The target is a bacterial protein of the DUF2771 family. Its binding site lies across a surface of beta strands and the loops beside them, and the binder is a 64-residue minibinder with two helices. All structures and binding outcomes here are computed predictions, not measurements.

Target sequence: MVIAAAAALTLTACEKPAPGVSVFAGTTTKFQEAICWAFDSPALEPGDCAQSLIAEASTGDNVPRIPVVPGETIGISVDPVVADSGWSPVIGQQRLVSTPLETTYYRFTYPDLQEIPPDGVLLQVVAGRGDAAKGIWVFRLERS

Starting binder: NEDEEDMLFFFYEFFRIFLFKAREFAEEIASGSVDDDEEFEEAFEDMLESLRHFLRFFRNFLAQ

The predicted pose of the binder on its target:
Amino acid sequence: MVIAAAAALTLTACEKPAPGVSVFAGTTTKFQEAICWAFDSPALEPGDCAQSLIAEASTGDNVPRIPVVPGETIGISVDPVVADSGWSPVIGQQRLVSTPLETTYYRFTYPDLQEIPPDGVLLQVVAGRGDAAKGIWVFRLERS
Amino acid sequence: NEDEEDMLFFFYEFFRIFLFKAREFAEEIASGSVDDDEEFEEAFEDMLESLRHFLRFFRNFLAQ
Repeated sequence: MVIAAAAALTLTACEKPAPGVSVFAGTTTKFQEAICWAFDSPALEPGDCAQSLIAEASTGDNVPRIPVVPGETIGISVDPVVADSGWSPVIGQQRLVSTPLETTYYRFTYPDLQEIPPDGVLLQVVAGRGDAAKGIWVFRLERS
Repeated sequence: NEDEEDMLFFFYEFFRIFLFKAREFAEEIASGSVDDDEEFEEAFEDMLESLRHFLRFFRNFLAQ
């Protein structure tokens, strides 16, 4: 057991993990490492993040699911490297901010006038300041 | 001041969620569900996961 634990630590030290994002609402917190992340460049290259990969990560049991009550505050916490790159929260197809965030946290309230569909709505975190994303995370907000 | 309010809010929310999960774990033990290894592990891991979120937020904030 000690040898196996030491080997596991050595293996993790040899690879750079993708940066993570945490989202909370109510009594639920979920964490995800980036679906895609450009480690050594300011943006993902075409073909580095296939749409099928994003779609697969956005459906079924692959997507972290967060029950939300209308009017509840939703909090997003990102790793420092994500904050350094700039990032934007996106619900459906709408960006929540006009300029990329540079903090490690952002909170918002789901609008009372907009109901969450029965099958939920996607919350995406998109890193990067340019036209092409540097990183992508996806969570599913569900009606609680 | 707005940054301070947001930081305190996130601290409080992550900690509140941890306490909620810890209470659920204690209730699971009190109900006699300890004989079901799967239920015990799920409750324990939920509590640990919520604690990791709290510690991760704290670490990330200090690194700014």

At the outset, the binder's first helix lays F9, F10, F14 and I17 around target F24, while binder D6 forms a salt bridge with target R107. The second helix runs past target T29 and F31 toward D79 and P80. This design is the first running best.

## Round 1: F57L

F57L, in the second helix, is expected to leave affinity about the same. The phenylalanine only grazes target S77, while the smaller leucine rests against target Y105. Nearby, binder F10 replaces F14 against target S77, and binder D3 loses its backbone hydrogen bond to Y105. The reshuffling brings no net gain, so F57 stays.

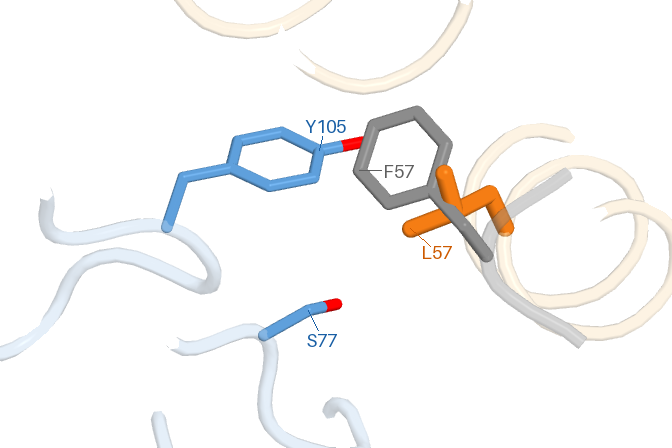
F57L beside target S77 and Y105, with the old side chain gray, the new one orange and target residues blue. Throughout, dashed lines are the polar contacts of just the one model drawn; some don't hold up in repeat predictions, and the text doesn't count them.

## Round 2: Q64H

With Q64H at the C-terminus, the design is predicted to bind about as well as the running best. Glutamine touches target T104; histidine keeps that contact, reaches target P80 and A83, and hydrogen-bonds to D84. Such additions may be worth little on a chain end that is free to fray. The edit is not kept.

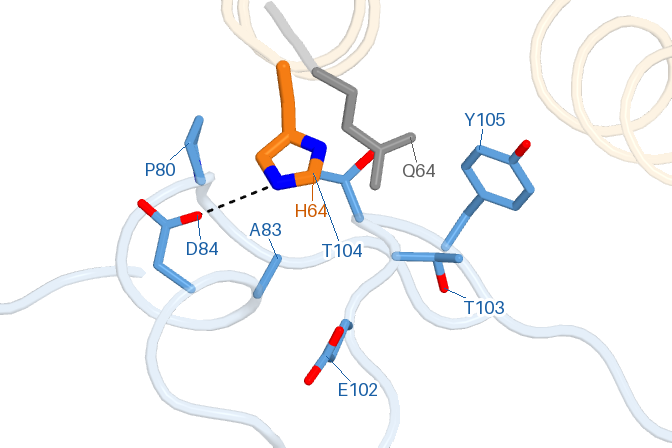
Q64H among target residues including P80, A83, D84 and T104.

## Round 3: D3E

D3E, at the start of the first helix, makes no appreciable difference to predicted affinity. Both residues make a backbone hydrogen bond to target Y105, which plausibly depends little on the length of the acidic side chain. D3 remains.

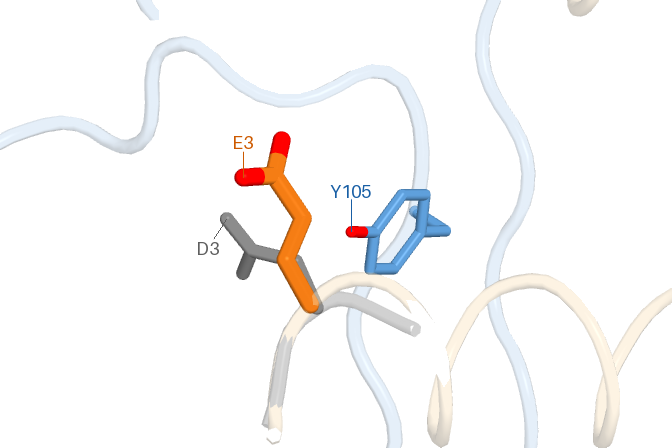
D3E next to target Y105.

## Round 4: F20V

Further along the first helix, F20V is expected neither to enhance nor to reduce affinity. Valine meets target T27 as the ring does, and binder I17 and K21 pick up contacts with target G26 and T27, respectively. This loop seems not to need a large aromatic partner, but with nothing gained, F20 stays.

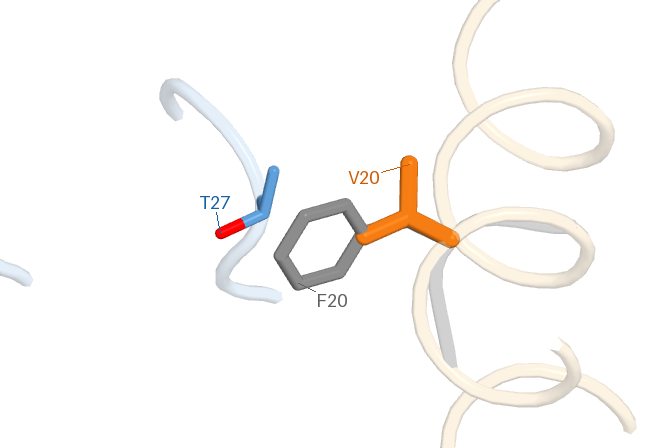
F20V next to target T27.

## Round 5: F14Q

The F14Q variant is predicted to bind much like the running best. In the middle of the first helix, the ring lies against target F24, T29 and S77; glutamine trades that packing for a hydrogen bond to T29. Binder H53 also switches its hydrogen bond from target S22 to the T29 backbone. The polar contacts may offset the lost packing, and the edit is set aside.

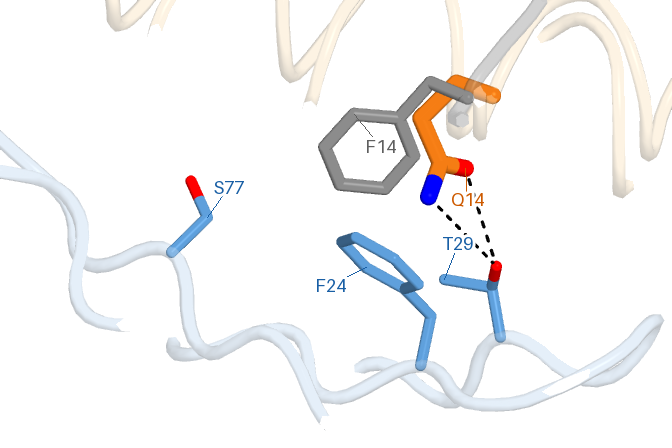
F14Q with target F24, T29 and S77.

## Round 6: F57V

F57V leaves expected affinity essentially unchanged. Valine only brushes target S22 and S77, much as the ring brushes S77. Binder F14 and I17 gain some packing, while binder H53 loses its hydrogen bond to S22. Together with F57L, this suggests that the ring at 57 contributes little to the interface. The running best stands.

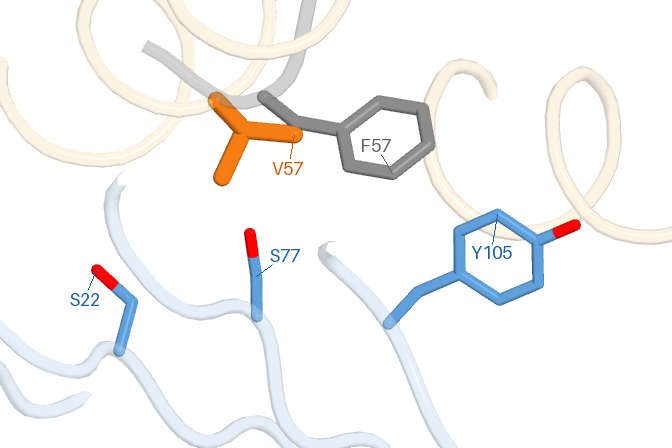
F57V near target S22, S77 and Y105.

## Round 7: F10Y

F10Y, in the first helix, is expected to reduce affinity. The phenylalanine nestles among target F24, G75, I76, Y105, Y106 and R107. With tyrosine, the binder cannot be placed reliably, so there are no new contacts to read. A reasonable inference is that this pocket accommodates the extra hydroxyl poorly. F10 is retained.

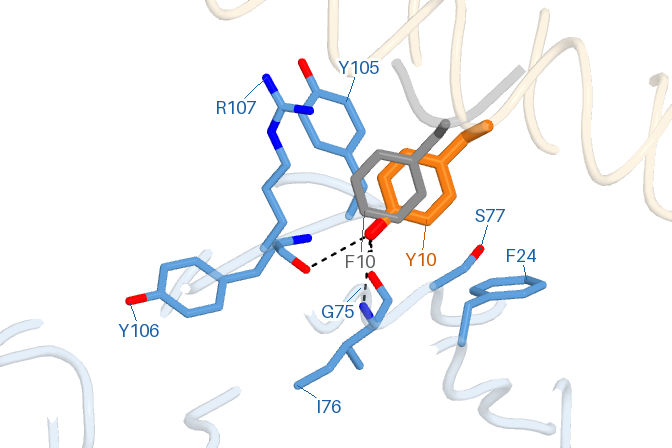
F10Y among target residues including F24, I76, Y105 and R107.

## Round 8: R16Y

With R16Y, the design is predicted to bind worse. Arginine reaches from the first helix to hydrogen-bond with the backbone of target G26, whereas the tyrosine variant has no dependable docked arrangement. A rigid ring is probably a poor substitute for a long, flexible donor at this loop, and the edit is dropped.

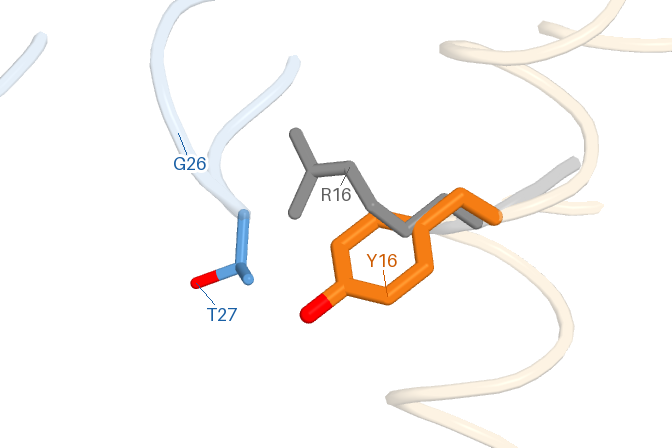
R16Y beside target G26 and T27.

## Round 9: F10V

Predicted affinity holds roughly steady with F10V. Valine keeps the contacts with target F24 and Y105 but gives up the rest of the pocket. Binder D6, F14 and I17 gain packing against target R107, S22 and G26, respectively, which may compensate. A smaller nonpolar residue thus seems tolerable where tyrosine is not, though it is not adopted.

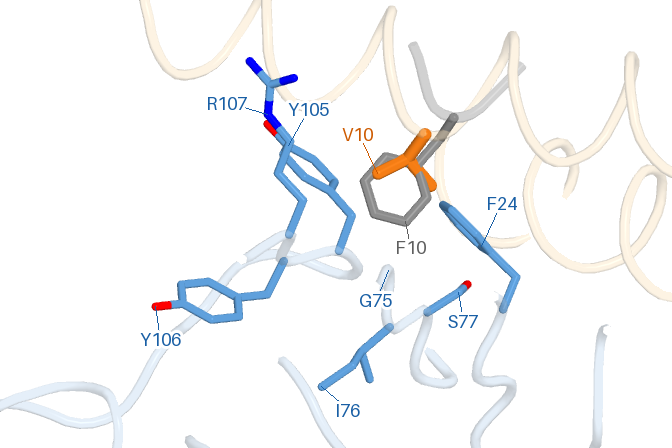
F10V among target residues including F24, I76 and Y105.

## Round 10: R56P

R56P, within the second helix, is expected to reduce affinity. Arginine lies along target F31 and forms a salt bridge with target D79; with proline, the binder's position becomes uncertain. Proline removes both the charge and a backbone NH that the helix needs, so distortion and lost contacts are both plausible causes. The starting design remains the running best.

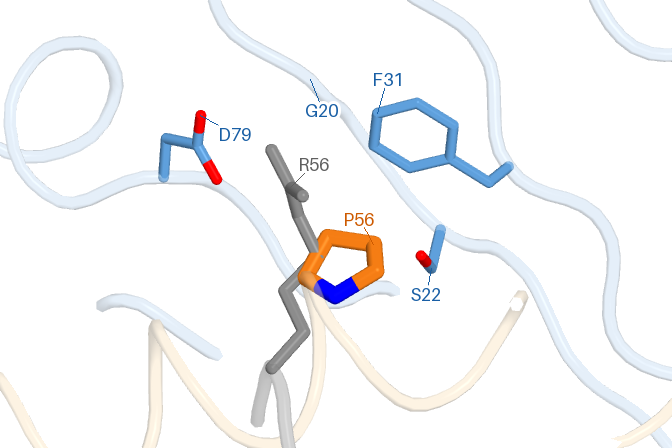
R56P with target G20, S22, F31 and D79.

## Round 11: H53N

The H53N variant, also edited in the second helix, is predicted to bind far better. Histidine hydrogen-bonds to target S22 and leans on T29, K30 and F31. Asparagine hydrogen-bonds to both S22 and T29 while staying against T29. Its compact amide, able to donate and accept, probably suits these small hydroxyl-bearing residues better than an imidazole does.

The first helix adjusts too: binder F14 shifts from target T29 to S22, and binder I17 gains target T28 and T29. The improvement comes despite the loss of binder D3's backbone hydrogen bond and of the salt bridge from binder R56 to target D79. H53N is carried forward as the new running best.

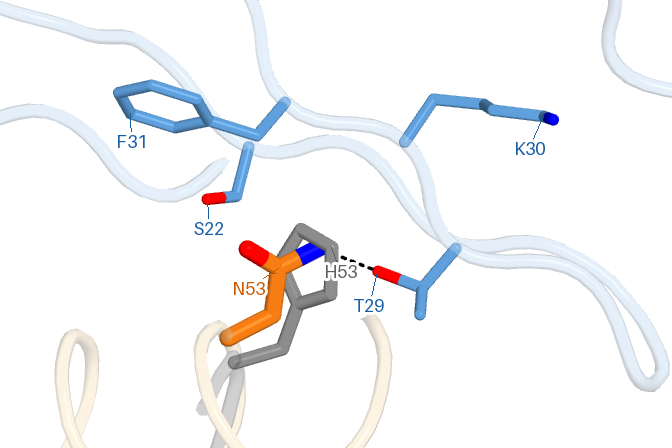
H53N with target S22, T29, K30 and F31.

## Round 12: R16N

On this new background, R16N is expected to reduce affinity. The hydrogen bond to the target G26 backbone disappears, and asparagine finds no lasting contact in its place, presumably because it is too short. As with R16Y, the result points to the value of arginine's flexible reach. R16 stays.

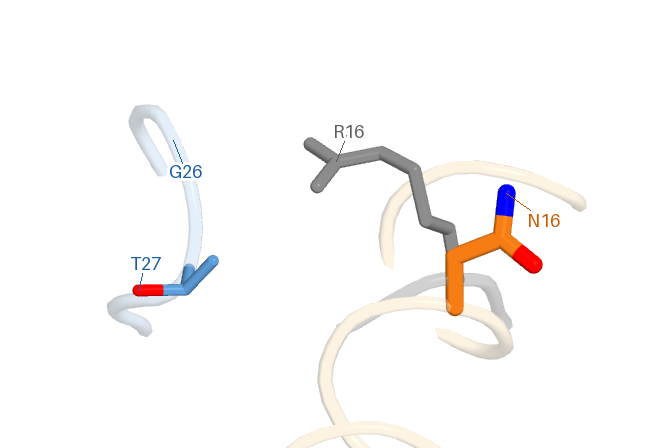
R16N beside target G26 and T27.

## Round 13: F61W

F61W, near the end of the second helix, is expected to enhance affinity. Neither ring makes a persistent contact with the target. Elsewhere, binder F10 gains target S77, and binder E49 loses a hydrogen bond to the target F31 backbone. These contacts do not explain the gain, though the larger ring might alter how the helices sit together. F61W joins H53N in the running best.

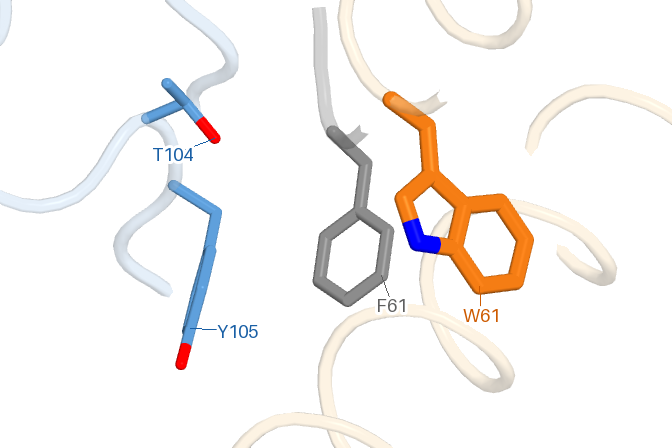
F61W with target T104 and Y105.

## Round 14: F9Y

Adding F9Y gives a design predicted to bind about equally well. Either ring reaches from the first helix to target F24, T73 and R107. The hydroxyl apparently has room here but forms no hydrogen bond with the target, and the edit is not kept.

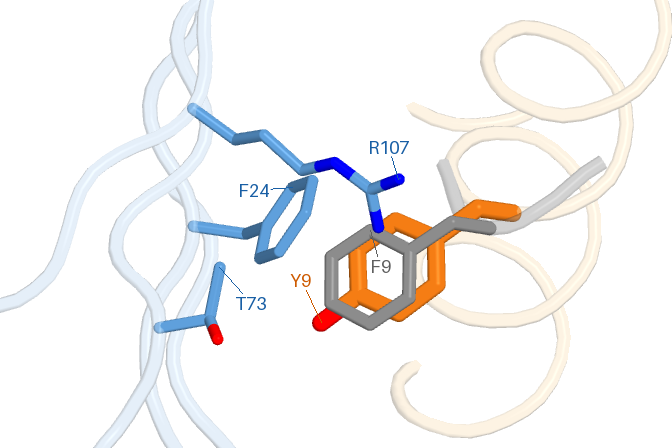
F9Y with target F24, T73 and R107.

## Round 15: R23K

No real change in affinity is expected from R23K. Neither side chain holds a target contact at this first-helix position, and the positive charge is conserved. A hydrogen bond appears between binder D6 and target Y105 without evident benefit, so R23 remains.

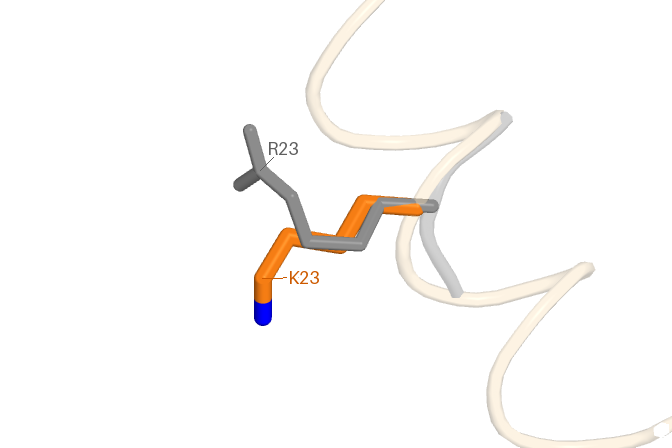
R23K, with no target residue close enough to be drawn.

## Round 16: F10Y

F10Y, now made alongside H53N and F61W, again yields a design predicted to bind worse. This time the contacts can be read: tyrosine keeps most of phenylalanine's packing, loses that with target Y106, and hydrogen-bonds to the backbone of target I76 and Y106. Those bonds may not repay the cost of stripping water from the hydroxyl and fitting it into a snug pocket. F10 stays.

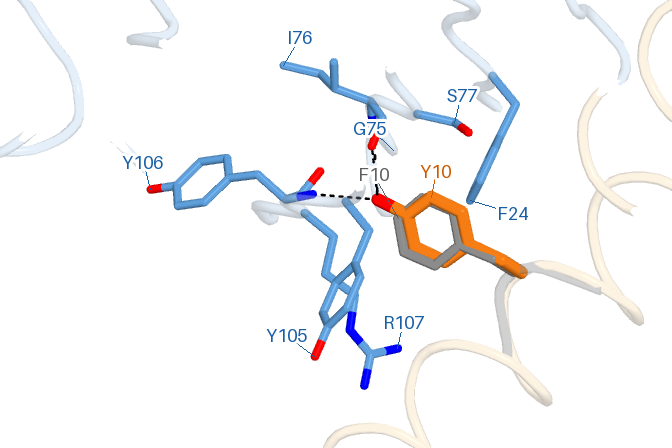
F10Y among target residues including F24, I76, S77 and Y106.

## Round 17: F20V

Repeated on the current running best, F20V is once more expected to leave affinity about level. Valine and phenylalanine both touch target T27. Agreement across two backgrounds supports the idea that a modest nonpolar contact is enough here, and the running best is unchanged.

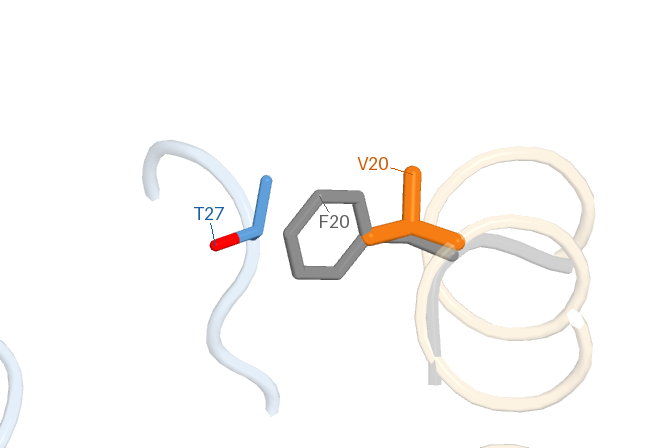
F20V beside target T27.

## Round 18: F10W

With F10W, the design is predicted to bind far worse. Phenylalanine fills the space lined by target F24, G75 to S77 and Y105 to R107, while the tryptophan variant settles into no trustworthy position. The indole is probably too large. That fits the whole series, in which valine is tolerated, tyrosine is unfavorable and tryptophan is much more so. The edit is discarded.

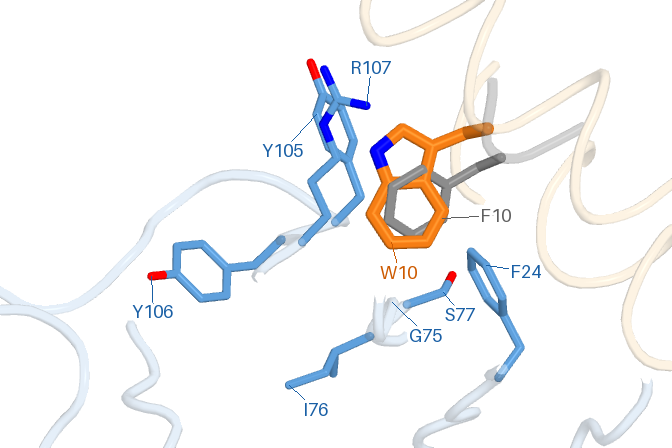
F10W among target residues including F24, G75, Y105 and R107.

## The final design and what the target wants

The best design overall carries H53N and F61W. It is predicted to bind far better than the starting design, and its interface is modelled with confidence.

Final binder: NEDEEDMLFFFYEFFRIFLFKAREFAEEIASGSVDDDEEFEEAFEDMLESLRNFLRFFRNWLAQ

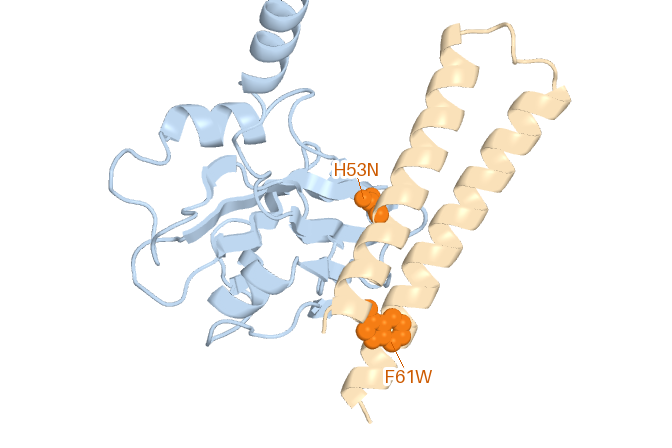
The final complex, with the target pale blue, the binder pale orange and the side chains changed by H53N and F61W as orange spheres.

The predictions favor a first helix that gathers binder F9, F10, F14 and I17 around target F24. Position 10 calls for a nonpolar side chain no larger than phenylalanine. Its neighbors allow some variation, with tyrosine tolerated at 9, valine at 20 and, in the starting background, glutamine at 14. Polar contacts flank this patch. Binder D6, never edited, pairs with target R107, and arginine is preferred at binder position 16, where it reaches the target G26 backbone.

On the second helix, the predictions most strongly favor a compact amide at 53, facing target S22 and T29; its hydrogen bond to T29 persists in the final design. Binder R56 rests on target F31, binder E49 and N60 pair with target K30 and D79, and tryptophan is favored at 61 for reasons the contacts leave open.

The predictions argue against tyrosine or tryptophan at 10, tyrosine or asparagine at 16, and proline at 56. Extra hydrogen bonds alone promise little, as Q64H and F10Y illustrate. What the predictions favor is a side chain matched to its spot: nonpolar and not oversized in the pocket, long and flexible toward target G26, and small and polar beside target T29.